# Fitting a nanobody to FlbD

How does a binder grip a surface where oily and charged side chains sit close together? That is the problem posed by FlbD, a small bacterial flagellar protein. Burying oily groups pays, but burying a charge without a partner is costly.

The target sequence: MIELTRIDDSKLMLNAELIKWLEGMPRTTTITLVTENKLMVKETVTEIVRKVVDYKRLVNIYQQESNLENQVTDAIDAIKE

The starting nanobody: QVQLAESGGGLVQAGGSLRLSCAASGRTSNIADIGWFRQAPGKERDFVAGIDILGDYIYYADSVKGRFTITRDNYKNTLYLQMDSLKPEDTAVYYCKGMPYNSSTYLVTEVWGQGTLVTVSS

Structure prediction before any mutation:
Amino acid sequence: MIELTRIDDSKLMLNAELIKWLEGMPRTTTITLVTENKLMVKETVTEIVRKVVDYKRLVNIYQQESNLENQVTDAIDAIKE
Amino acid sequence: QVQLAESGGGLVQAGGSLRLSCAASGRTSNIADIGWFRQAPGKERDFVAGIDILGDYIYYADSVKGRFTITRDNYKNTLYLQMDSLKPEDTAVYYCKGMPYNSSTYLVTEVWGQGTLVTVSS
């Protein structure tokens, strides 16, 4: 989930995987969702892309940590036989 | 539930002036962005001028800057485009575009008028 700011300053948490494309204007960005619904936000295209990249990096870190923990657990269980 | 209607197009000689109007009707209380686009024969629709409703920020395409002036009358829900120093290259169908905003669903939609033809003769 990424946090975005609507044109009335209200906050929106958006599932970044729903983004189809972004169309930038000087003070707003229009987000087209895969459902063809449109949102207008105050963040720039660059800011939104950065938030998406940061979110995906965070998710990947958690997956790597979970995989490592499972590998350690599986190794321990194999030793106990 | 928002309708846009353009008017004021016509035939004008190069160097002349026209004023286009875009009247908004229906549920007009939340229009987040409104502006003008144009489409010349055989070309894609191009941005001309727009107003950001949040701060009255006005922006123009470089090709019309200094010649066209966009204004808005919020009480009449009408957007105006004053076109001065018209050139044959300005010949196009001019469209009004609005972005109505639904405060309950937080979604916007694109609404277009039917267009008004501007012909600039040399």

All structures and binding effects here come from prediction, with no laboratory measurement behind them. Residues are numbered sequentially along each chain, without an antibody numbering scheme. Each mutant is built on the current lead and compared with it. The first lead is the starting nanobody, which has no reliable modelled placement on FlbD.

## The three CDR loops

D52W replaces a CDR2 aspartate whose contacts are still undefined. Is predicted binding better, worse or the same?

Result: about the same, so the edit is dropped. W52 lies against the target's R27, T28 and K42, but these contacts bring no clear gain.

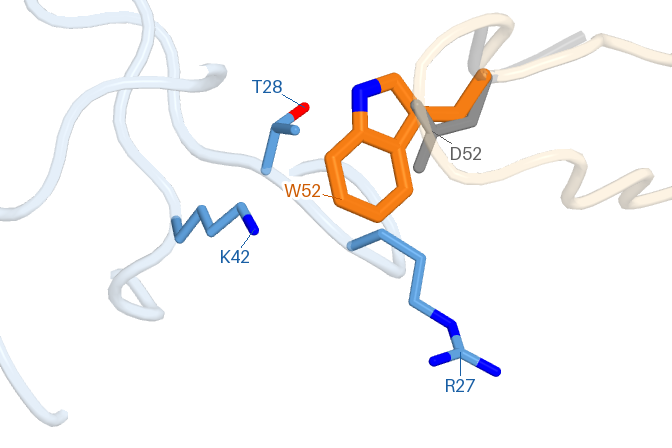
D52W near the target's R27, T28 and K42, with the old side chain gray, the new one orange and target residues blue. Each close-up shows one of several predicted models, with close polar atoms joined by dashes; some don't hold up in repeat predictions, and the text doesn't count them.

Y57F and Y59F strip the hydroxyls from two CDR2 tyrosines, neither with known contacts. Is this mutant predicted to be a worse binder?

Result: no, it fares about the same, and neither edit is kept. There is still no dependable pose to interpret.

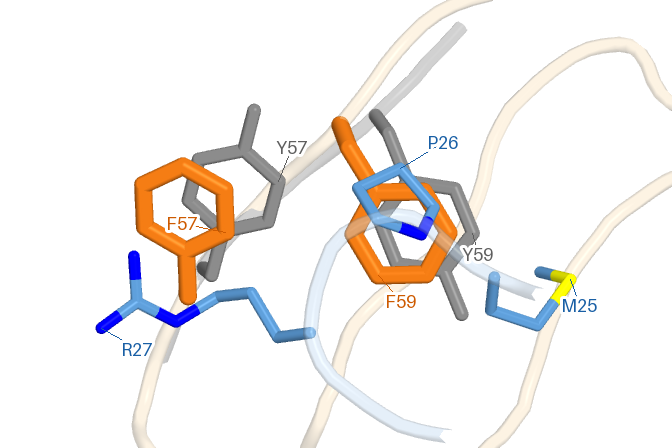
Y57F and Y59F with the target's M25, P26 and R27.

M99T shortens a CDR3 methionine that also has no assigned partner. Is the target expected to be held less tightly?

Result: yes, less tightly, so M99 stays. With neither version reliably placed, contacts cannot explain the loss.

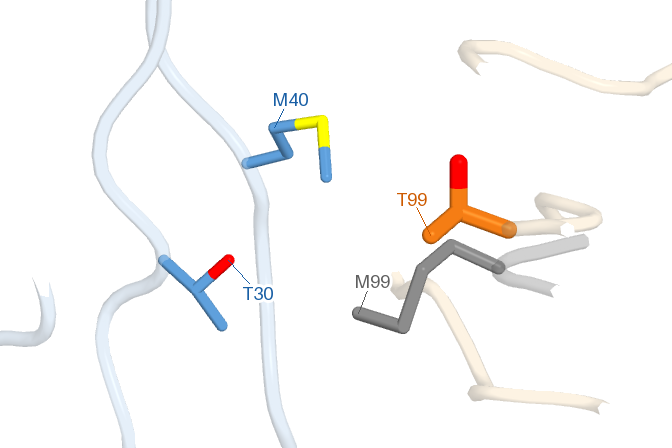
M99T with the target's T30 and M40.

A32V enlarges a CDR1 alanine, again without defined contacts. Does the modelled binding improve?

Result: yes, and this mutant becomes the current lead. The nanobody now has a credible pose, with V32 against the target's I7 and M40. Two extra methyl groups probably help it fit this oily patch.

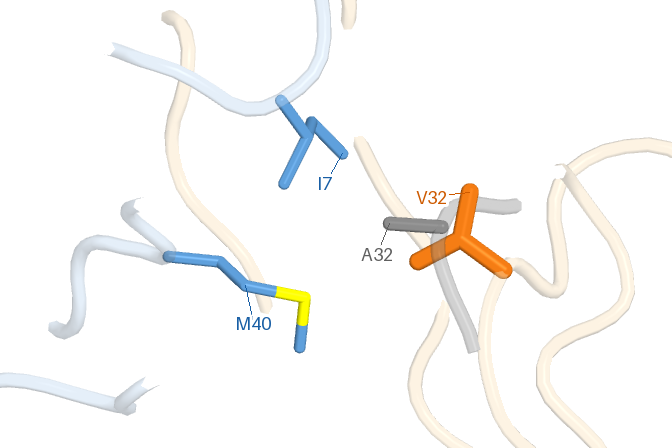
A32V with the target's I7 and M40.

## The tyrosines of CDR2 and CDR3

Y57K puts lysine in place of a CDR2 ring resting on the target's P26 and R27. Is predicted affinity enhanced?

Result: no, it is greatly diminished, and Y57 stays. The pose becomes uncertain. Lysine likely gives up flat packing against proline while bringing positive charge near arginine.

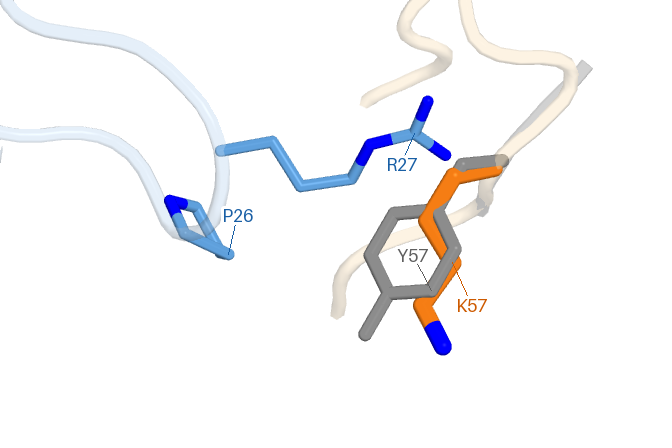
Y57K laid onto the earlier design's pose, with the target's P26 and R27.

Y101H alters a CDR3 tyrosine that touches the target's I7. Is the computed binding better, worse or unchanged?

Result: much worse, and the edit is discarded. No reliable placement survives. The smaller, more polar histidine may cover isoleucine poorly.

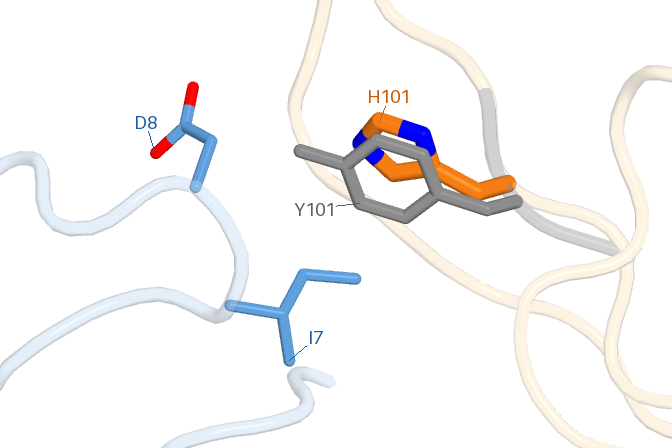
Y101H with the target's I7 and D8.

Y59I replaces a CDR2 ring lying on the target's M25 and P26. Does the prediction make this a weaker binder?

Result: yes, weaker, so Y59 remains. The pose is again in doubt, suggesting that a branched oily side chain cannot stand in for tyrosine here.

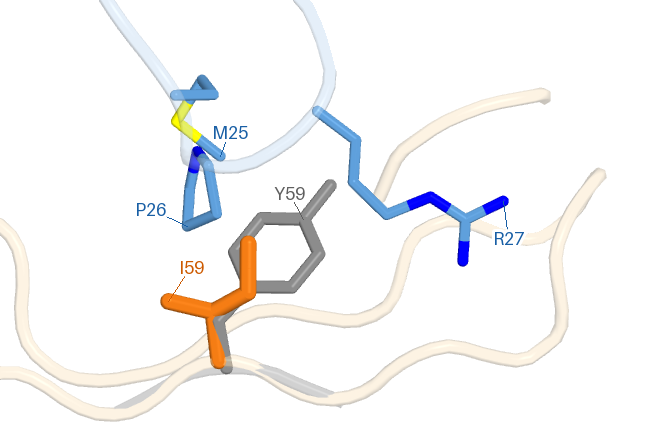
Y59I laid onto the earlier design's pose, with the target's M25, P26 and R27.

Y106K changes a CDR3 tyrosine that leans on the target's R6. Will the modelled grip loosen?

Result: no, it tightens, and Y106K joins A32V in the current lead. K106 still touches R6 and adds a salt bridge to the target's D8. That pairing plausibly outweighs any repulsion from the arginine.

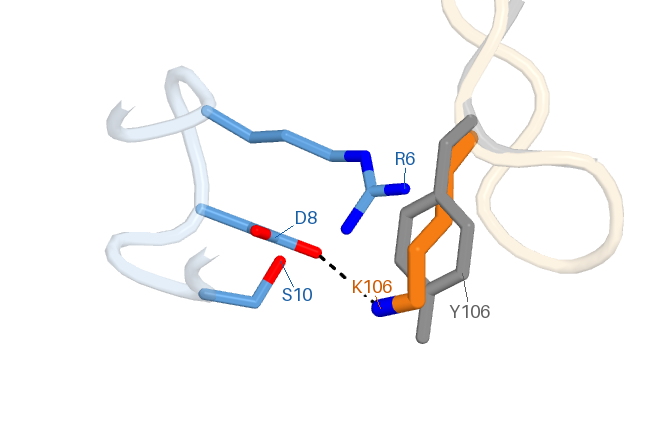
Y106K with the target's R6, D8 and S10.

Y59F now comes alone, at a CDR2 tyrosine that contacts the target's P26 in this lead. Is binding predicted to improve?

Result: no, it worsens, and the tyrosine is retained. F59 touches both M25 and P26 on the target, so lost packing is no explanation. The hydroxyl may matter, although its removal alongside Y57F made little difference in the poorly placed starting design.

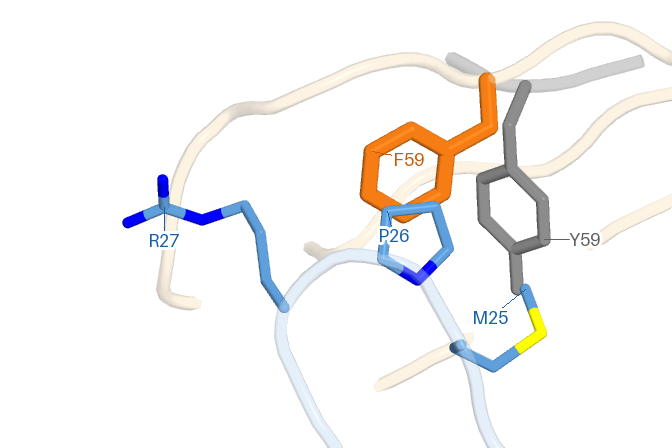
Y59F with the target's M25, P26 and R27.

## Around the target's R27, and along CDR3

D52W returns, paired with G55D in CDR2. The binder's D52 forms a salt bridge with the target's R27, which G55 only grazes. Does the pair enhance predicted affinity?

Result: yes, and both edits enter the current lead. W52 spreads across the target's I7, M25, R27, T28 and M40, while D55 packs against R27 and takes over the salt bridge. Relocating the acid may free position 52 for broad packing. Neither edit can be credited separately, since D52W was tried alone only in the starting design.

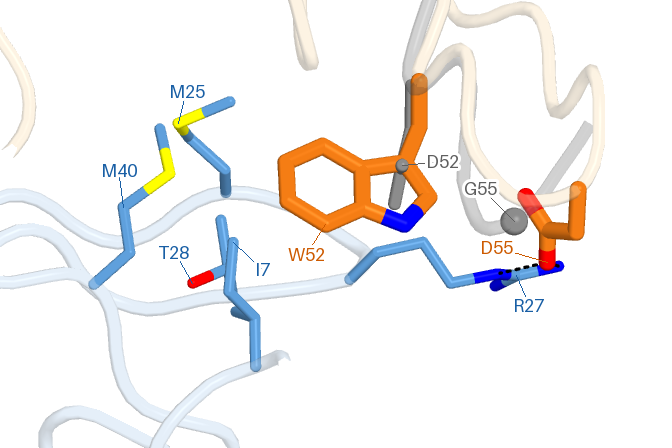
D52W and G55D with the target's I7, M25, R27, T28 and M40.

S104R adds a charge at a CDR3 serine with no lasting target contact. Is predicted binding better, worse or the same?

Result: about the same, and the lead is unchanged. R104 finds no steady partner either, which likely explains the indifference.

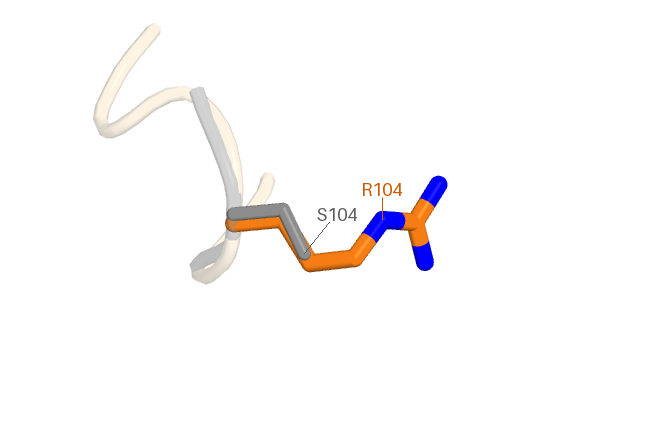
S104R, with no target residue close enough to draw.

D55F and V108Y introduce two rings. In CDR2, D55 pairs with the target's R27. In CDR3, V108 touches the target's K38 and M40 and shares a backbone hydrogen bond with K38. Is the modelled binder worse for it?

Result: yes, far worse, and both edits are dropped. The pose is no longer dependable. Losing the salt bridge, crowding the target's strand, or both could be responsible.

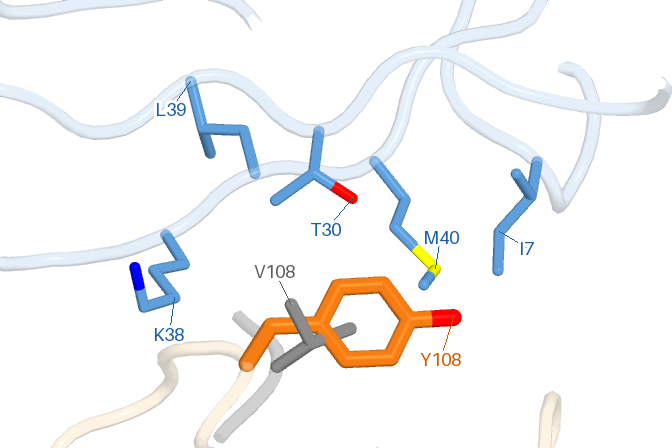
V108Y laid onto the earlier design's pose, with the target's I7, T30, K38, L39 and M40.

D55Y changes only the CDR2 aspartate paired with the target's R27. Is FlbD expected to be bound less tightly?

Result: yes, much less tightly, so D55 stays. This mutant also lacks a reliable pose. With tryptophan at 52, an aromatic at 55 probably leaves R27 without its acidic partner.

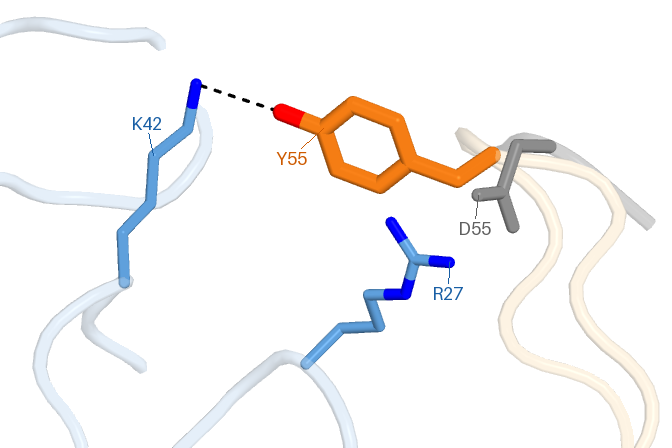
D55Y with the target's R27 and K42.

## CDR3 and the target's R6 to D8 stretch

S103R replaces another CDR3 serine that makes no consistent contact. Does it bind better in the prediction?

Result: no, about the same, and it is not adopted. R103 also fails to engage the target, so its charge appears to go unused.

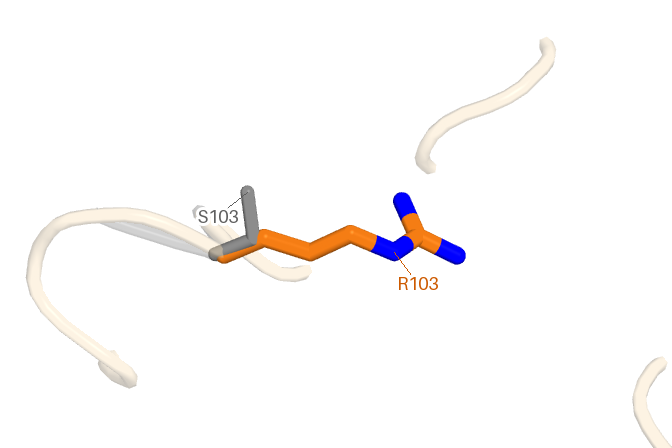
S103R, with no target residue near enough to show.

K106E reverses the charge of the CDR3 lysine that touches the target's R6 and pairs with D8. Is computed affinity enhanced?

Result: no, diminished, and K106 is kept. E106 packs against R6 and forms a salt bridge with it, but sits near the like-charged D8. Together with Y106K, this suggests that complementing D8 matters more than complementing R6.

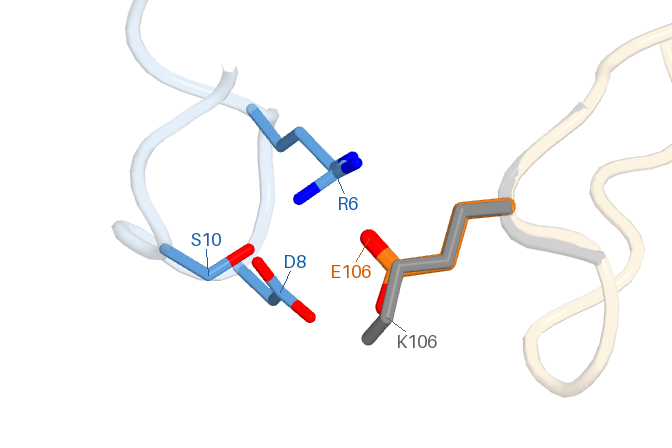
K106E with the target's R6, D8 and S10.

W52F and Y101N shrink two aromatics. In CDR2, W52 covers the target's I7, M25, R27, T28 and M40. In CDR3, Y101 touches I7 and hydrogen-bonds to D8. Is predicted binding better, worse or the same?

Result: far worse, and neither edit is kept. F52 reaches only R27 and T28, N101 has no stable contact, and the binder's D33 loses touch with the target's M25. Uncovering the oily patch is a likely cause, though the blame cannot be divided between the edits.

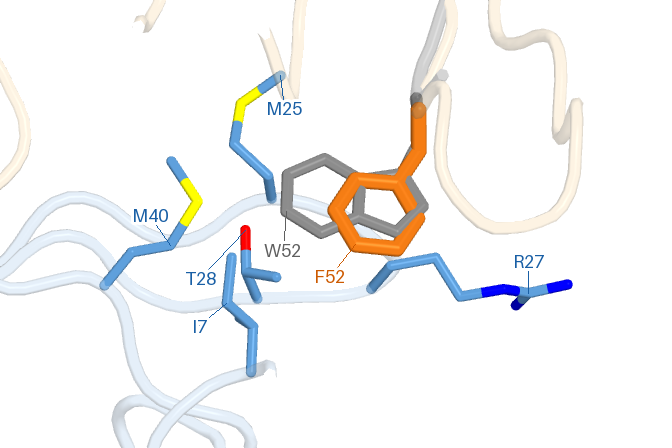
W52F with the target's I7, M25, R27, T28 and M40.

## The whole interface

The best design carries A32V, D52W, G55D and Y106K. Its predicted binding is far better than the starting nanobody's, though the modelled interface is only moderately certain.

Its sequence: QVQLAESGGGLVQAGGSLRLSCAASGRTSNIVDIGWFRQAPGKERDFVAGIWILDDYIYYADSVKGRFTITRDNYKNTLYLQMDSLKPEDTAVYYCKGMPYNSSTKLVTEVWGQGTLVTVSS

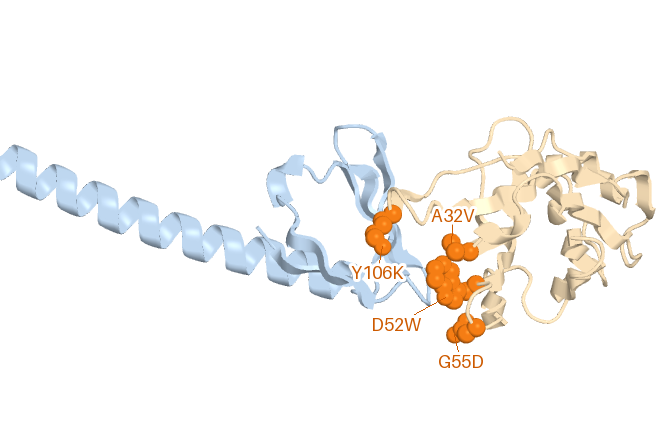
The final complex, with the target pale blue, the binder pale orange and side chains that differ from the start as orange spheres.

The predictions favor hydrophobic cover for the target's I7, M25 and M40. The binder supplies it with valine at 32, tryptophan at 52, methionine at 99 and tyrosine at 101. Tyrosines at 57 and 59 suit the target's P26 loop, while the binder's V108 meets the strand at K38 through its backbone.

Around that core, the predictions favor an acid at binder position 55 for the target's R27 and a lysine at 106 for D8. They disfavor an aromatic at 55, an acid at 106, lysine at 57, isoleucine or phenylalanine at 59, and smaller polar residues at 99 or 101. Arginine at 103 or 104 offers no predicted gain: charge appears to help where it meets a specific opposite partner.